Q: What is the target, and where does the binder sit? These are the starting sequences.

Target: MEKKIEDYIYELEQLIERADKENDKYLFQDPAYEIMEEIEELDNAFEFVEPIFLLIERSPDIDFGGPGPFGSFLETFYHNGYEDILVKSLQRKPKEYTIHLLERLCNDESNPKRKEYYTLLDSLEH

Binder: GKGVYSLVSQNPPRMKELIEEVRRTSPLSEEEAAAIDRIIELLDELIEAIAAGASPRELKRIRYEIYEVLGNNRRIVRLAKAALRAAQ

Here is the predicted structure of the unmutated complex.
Amino acid sequence: MEKKIEDYIYELEQLIERADKENDKYLFQDPAYEIMEEIEELDNAFEFVEPIFLLIERSPDIDFGGPGPFGSFLETFYHNGYEDILVKSLQRKPKEYTIHLLERLCNDESNPKRKEYYTLLDSLEH
Amino acid sequence: GKGVYSLVSQNPPRMKELIEEVRRTSPLSEEEAAAIDRIIELLDELIEAIAAGASPRELKRIRYEIYEVLGNNRRIVRLAKAALRAAQ
């Protein structure tokens, strides 16, 4: 039986809860690198982008890494829809980690939307 | 699955060969070349630490330095993934 999106998200959610409860980021990051690489191999990998943002939005603020397993996966969709979903997530519920991801977008001097991302970032930090 | 990040933990010598191949075969910016040299240095440190029987904590420290350089250099990751696929 093929694992569903919900099964992967549940597993990641349990890891986040454990890392938060024990104050140990590696309880999330270590297994998450393997899970995200497994997800990346799936034909429907892009379908995970929004559910991962929704998971971050409802989760406690643990150290997800820089950029860590989530960011390393999400940013593979740069220029292919990732940015719009990130912006929508930030508009719904800004989190420390998604603000960090926005800062990473702002570092790309060649991005034609860089000014828009800076404007958003400035509004979120004030 | 078998990816670039998994290879760092499961087979550092193979990962080193892969990164050296990227260095030899790809046009790289000055920053990318420096990042690759740093990754190779860290992989050598990891290989030596494994051989010396270093603690899991020390091995983890080195691995996460590698993951951070990779995560800040998406083109290197893309090139490494392409090289890994071509070798199979």

A: The target is a DUF1878 domain-containing protein from the Terrabacteria group. The 88-residue minibinder sits on a largely helical, acidic surface that includes target Asp30 and Glu37, along with Tyr26 and Tyr33. Every structure and binding effect here is computed, not measured.

Q: The first step is V4H with R85H. Binder Val4's backbone hydrogen-bonds to target Glu37, and binder Arg85 forms a salt bridge with target Glu41. Is binding lost?

A: Yes, predicted binding declines steeply, and no reliable pose emerges. Mostly neutral histidine may forfeit the salt bridge, though either swap could be responsible. The starting design remains the running best.

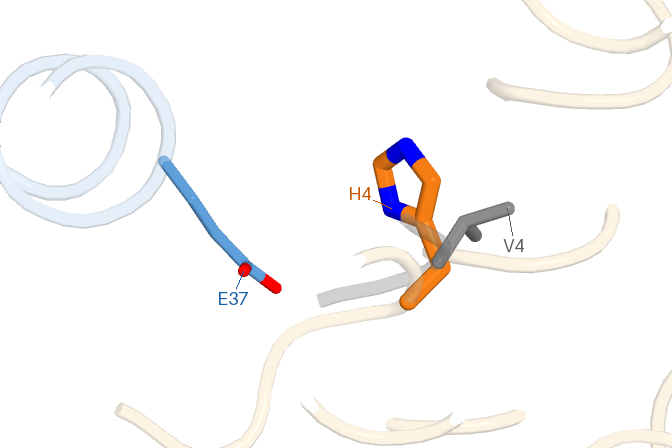
V4H beside target Glu37, with the old side chain gray, the new one orange and the target blue. Each close-up shows one of several predicted models, with close polar atoms joined by dashes; a bond that most other predictions lack is treated as absent in the text.

Q: Binder Tyr5 rests against target Tyr33, Glu37 and Ser72, while binder Arg63 pairs with target Asp30. Does Y5I with R63L damage the interface?

A: Yes, predicted binding suffers. Ile5 no longer reaches target Ser72, Leu63 finds no lasting partner, and the binder shifts. Losing the tyrosine's hydrogen bond or the arginine's charge could explain it.

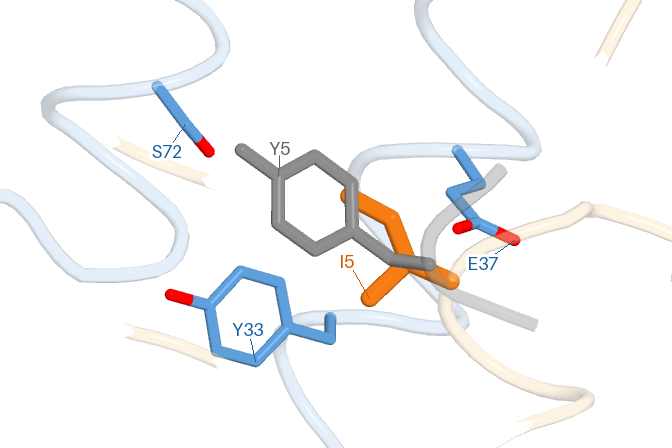
Y5I among target Tyr33, Glu37 and Ser72.

Q: Y5R replaces that same tyrosine, and G71W replaces a glycine whose backbone bonds to target Arg104. Is binding increased, decreased or unchanged?

A: Greatly decreased, in the prediction. The binder has no dependable placement, so contacts cannot say why, though tryptophan may crowd a spot where glycine fits.

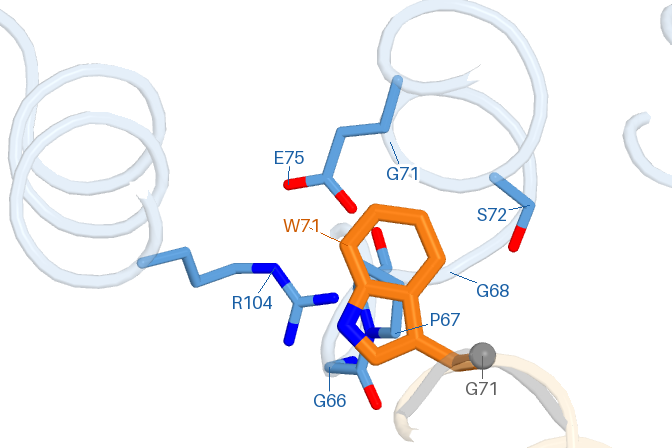
G71W laid onto the earlier pose, near target Pro67, Ser72, Glu75 and Arg104.

Q: Binder Ser9 has no steady partner, and binder Glu68 only grazes target Gly66. Can S9K with E68Q out-bind the running best?

A: Yes, by a wide predicted margin, and both swaps carry forward. Lys9 forms salt bridges with target Asp30 and Glu34, and Gln68 hydrogen-bonds to target Gly66's backbone. Adding positive charge while removing negative charge probably suits this acidic surface.

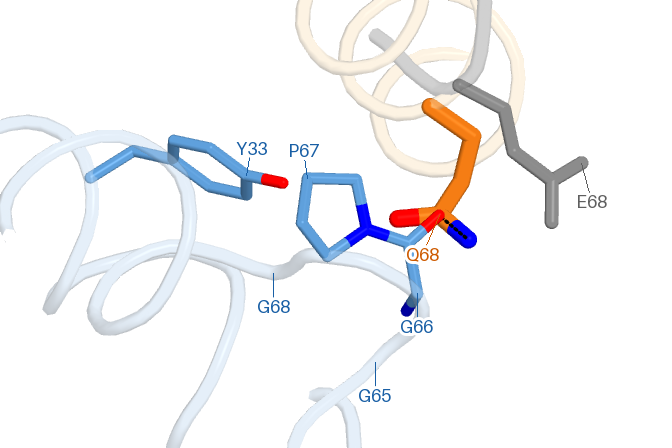
E68Q beside target Tyr33 and the Gly65 to Gly68 stretch.

Q: Binder Tyr67 leans on target Tyr33, and binder Arg74 on target Glu75. Does Y67S with R74K improve, impair or maintain binding?

A: It is predicted to impair it severely. Ser67 still touches target Tyr33 and Lys74 turns to target Glu40, but binder Ser6 loses its bonds to target Glu37. Serine probably covers too little of the target's ring.

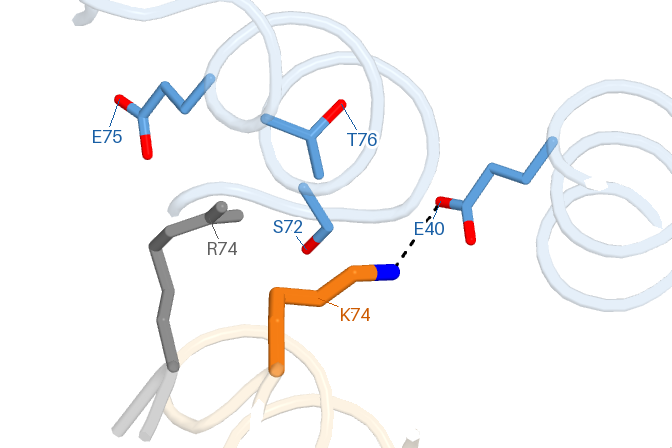
R74K with target Glu40, Ser72, Glu75 and Thr76.

Q: Binder Ser6 hydrogen-bonds to target Glu37, while binder Arg57 pairs with target Asp24 and touches Tyr26. Would I regret ordering S6T with R57Y?

A: No, predicted binding improves, and both are kept. Thr6 retains the bonds and adds packing against target Glu34, plausibly through its extra methyl. Tyr57 gives up the salt bridge but stays against target Tyr26.

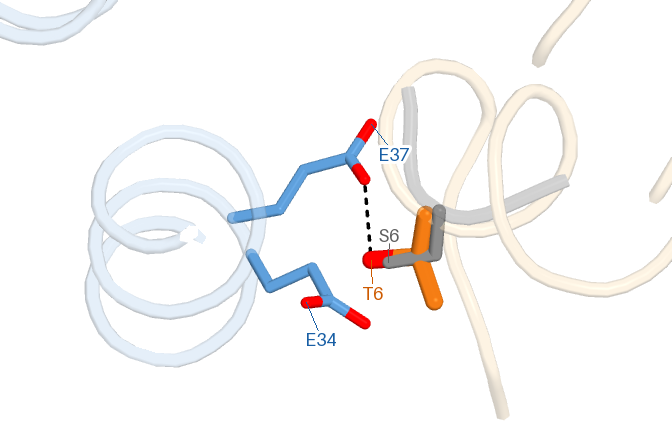
S6T beside target Glu34 and Glu37.

Q: T6S removes that methyl, and Q68E replaces a glutamine that now just brushes target Gly66. Is binding lost?

A: Yes, modelled binding declines. Ser6 bonds to target Glu34 instead of Glu37, and Glu68 bonds to target Tyr33, Gly66 and Gly68. Those gains apparently fail to offset the lost grip or the added negative charge.

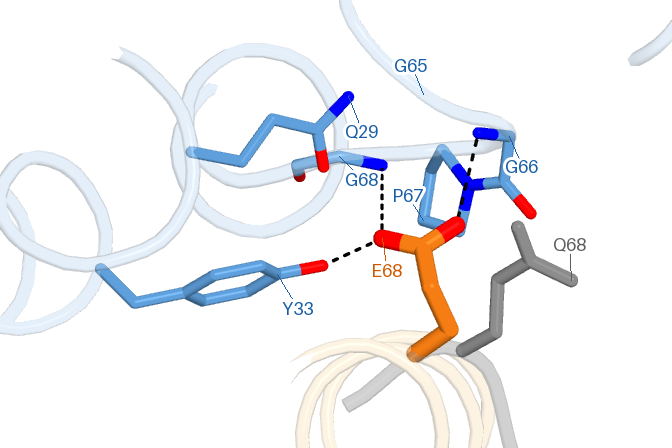
Q68E near target Gln29, Tyr33, Gly66 and Gly68.

Q: Binder Val4 holds target Glu37 through its own backbone, and binder Tyr64 lies against target Tyr26 and Gln29. Does V4I with Y64R harm the interface?

A: Yes, binding is expected to suffer. Ile4 keeps the backbone bond. Arg64 still touches target Tyr26, but leaves Gln29 and approaches target Lys25, where like charges probably repel.

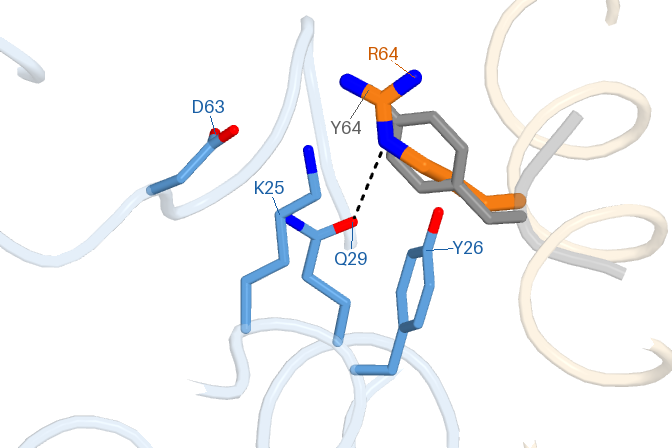
Y64R among target Lys25, Tyr26, Gln29 and Asp63.

Q: Y67V and Q68F replace the tyrosine on target Tyr33 and the glutamine skimming target Gly66. How would you classify their effect?

A: Predicted binding is sharply decreased, with no trustworthy pose to interpret. Valine may be too short, or phenylalanine too bulky beside the target loop.

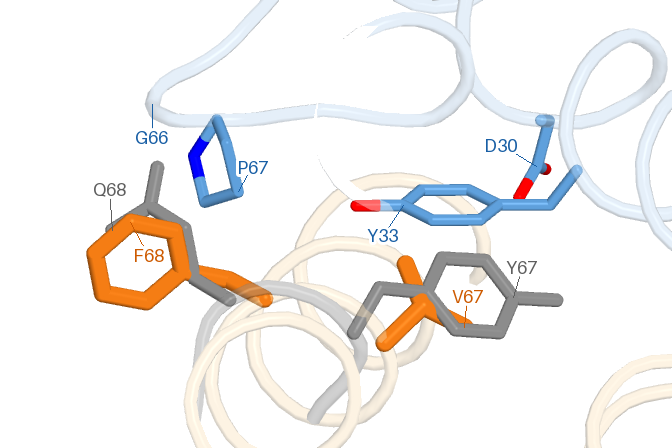
Y67V and Q68F with target Asp30, Tyr33, Gly66 and Pro67.

Q: Binder Thr6 engages target Glu34 and Glu37, while binder Lys9 now only grazes target Asp30 and Glu34. Can T6S with K9R beat the running best?

A: No, it ties in the prediction, and neither swap is kept. Ser6 holds target Glu37 but loses the packing, while Arg9 touches target Asp30 and pairs with Glu34. A loss and a gain may cancel.

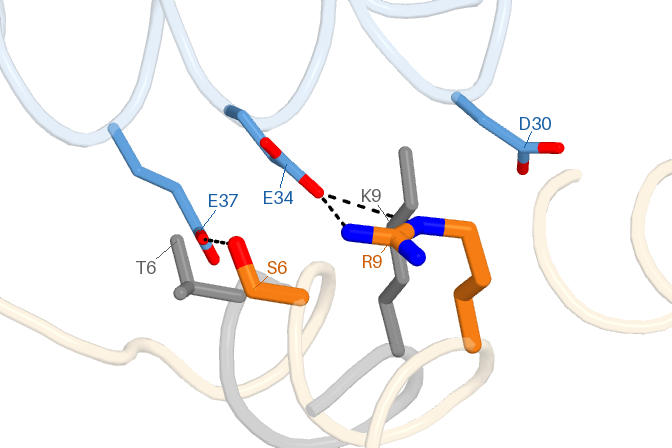
T6S and K9R beside target Asp30, Glu34 and Glu37.

Q: Binder Arg61 rests on target Tyr26, and binder Tyr67 on target Tyr33. What is your estimate for R61F with Y67D?

A: They likely impair binding badly, and the prediction settles on no clear pose. Repulsion between binder Asp67 and target Asp30 is one possible cause.

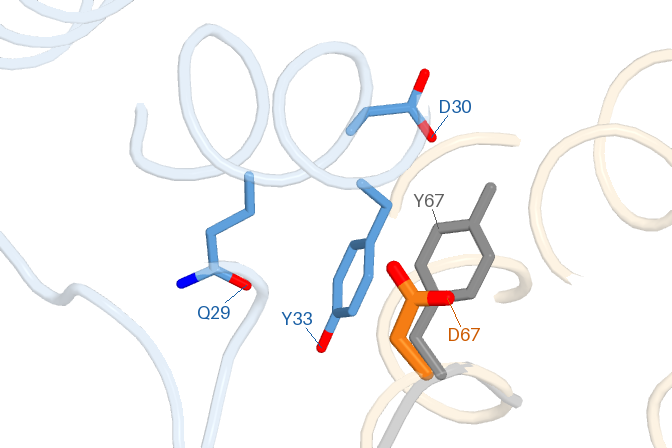
Y67D laid onto the earlier pose, near target Gln29, Asp30 and Tyr33.

Q: Binder Thr6 grips target Glu34 and Glu37, and binder Asn72 hydrogen-bonds to target Arg104. Would I regret T6N with N72D?

A: Probably, as predicted binding gets much worse. Asn6 bonds only to target Glu34, and Asp72 hardly reaches target Pro67 or Arg104. An opposite charge nearby seems no substitute for well-placed hydrogen bonds.

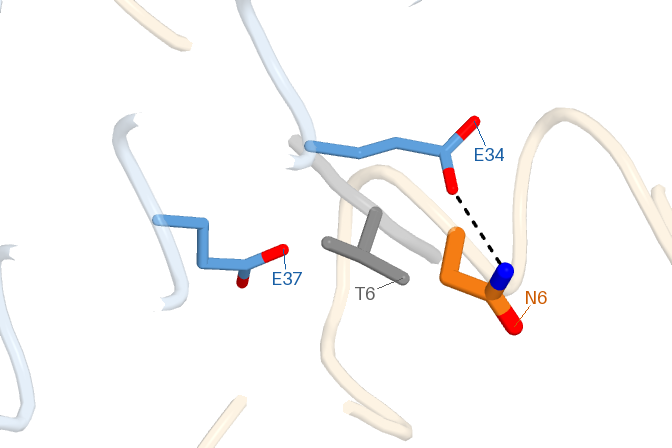
T6N beside target Glu34 and Glu37.

Q: V4H and N72L replace residues bonded to target Glu37 and Arg104, respectively. Is binding lost?

A: Yes, computed binding falls steeply. His4 adds contact with target Glu37, but binder Thr6 loses its bonds there. Leu72 touches target Pro67, and its side chain cannot hydrogen-bond to target Arg104. Either disruption could matter.

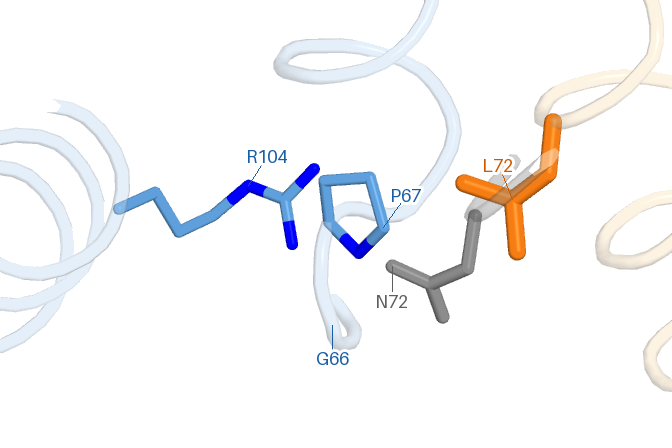
N72L near target Gly66, Pro67 and Arg104.

Q: Binder Gln10 hydrogen-bonds to target Glu34, and binder Tyr67 sits against target Tyr33. Does Q10R with Y67R damage the interface?

A: No, predicted binding benefits, and both join the running best. Arg10 forms a salt bridge with target Glu34. Arg67 forms one with target Asp30 while still lying against Tyr33. Arginine probably supplies both a long packing surface and a complementary charge.

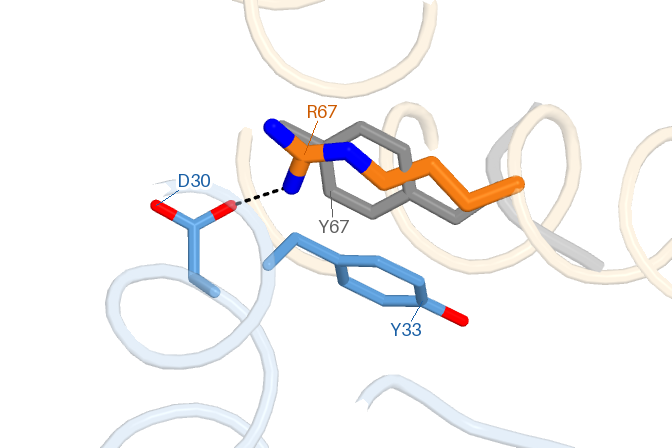
Y67R beside target Asp30 and Tyr33.

Q: Binder Thr6 contacts target Glu34 and Glu37, and binder Tyr57 now covers target Asp24 and Tyr26. How would you classify T6N with Y57L?

A: Predicted binding is decreased. Asn6 keeps both partners this time, whereas Leu57 touches only target Tyr26. The smaller leucine may cover less surface, but the contacts don't settle the cause.

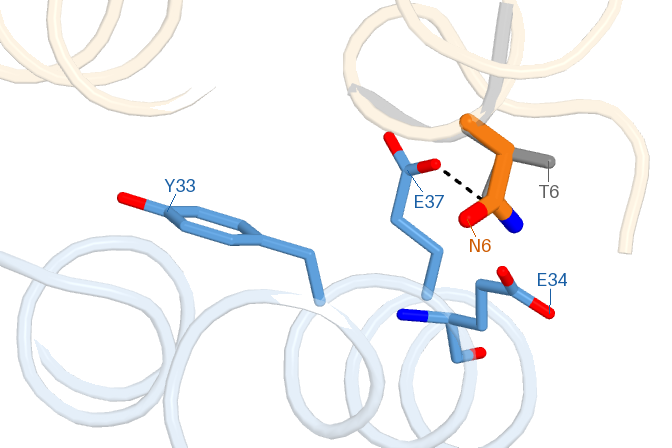
T6N with target Tyr33, Glu34 and Glu37.

Q: Binder Arg61 touches target Tyr26, and binder Arg67 engages target Asp30 and Tyr33. Can R61K with R67F out-bind the running best?

A: No, it is predicted to fall short. Both new residues keep their tyrosine neighbours, but Phe67 cannot form the salt bridge to target Asp30, which is the likely cost.

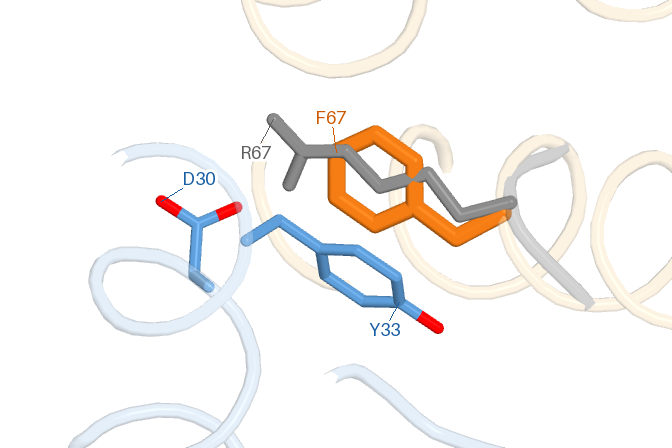
R67F beside target Asp30 and Tyr33.

Q: Binder Tyr5 nestles among target Tyr33, Glu37 and Ser72, and binder Arg10 pairs with target Glu34. Does Y5S with R10N improve, impair or maintain binding?

A: It is expected to impair it greatly. Ser5 still contacts target Tyr33 and Glu37 but misses Ser72, Asn10 has no stable partner, and binder Lys9 loses its salt bridges. Both packing and charge attraction probably weaken.

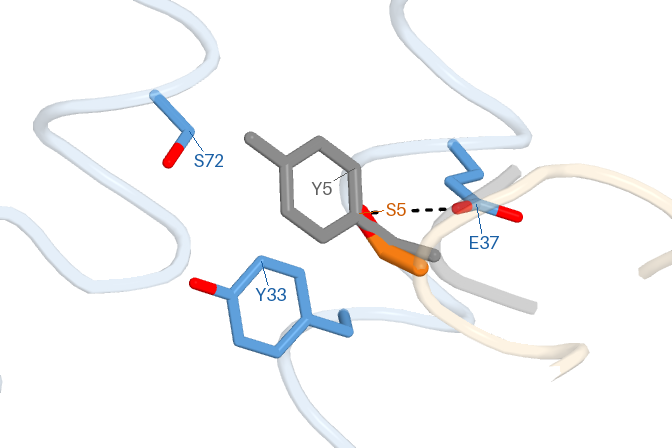
Y5S among target Tyr33, Glu37 and Ser72.

Q: Which design comes out best overall?

A: The one carrying S6T, S9K, Q10R, R57Y, Y67R and E68Q. It is predicted to bind far better than the start, with a confidently modelled interface.

Its sequence is: GKGVYTLVKRNPPRMKELIEEVRRTSPLSEEEAAAIDRIIELLDELIEAIAAGASPYELKRIRYEIRQVLGNNRRIVRLAKAALRAAQ

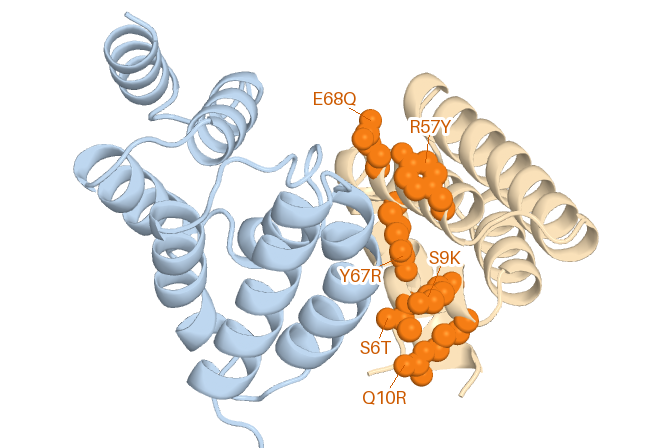
The final complex, with the target pale blue, the binder pale orange and the changed side chains as orange spheres.

Q: So what does this target want from a binder?

A: The swaps all come in pairs, so individual roles are inferred. The predictions favor long, positive side chains at binder positions 9, 10, 63 and 67, facing target Asp30 and Glu34. They also favor the backbone of binder residues 4 to 6 holding target Glu37, with tyrosine at 5 and a small hydroxyl side chain such as threonine at 6. On the binder's fourth helix, they favor tyrosines at 57 and 64 around target Tyr26, neutral glutamine at 68 beside the loop, and asparagine at 72 bonding to target Arg104.

They disfavor acids at binder positions 67, 68 and 72, short side chains at 5 and 67, and possibly bulk at 71. Positive charge also needs the right neighbour: it is favored beside the target's acids, but not at binder position 64, next to target Lys25.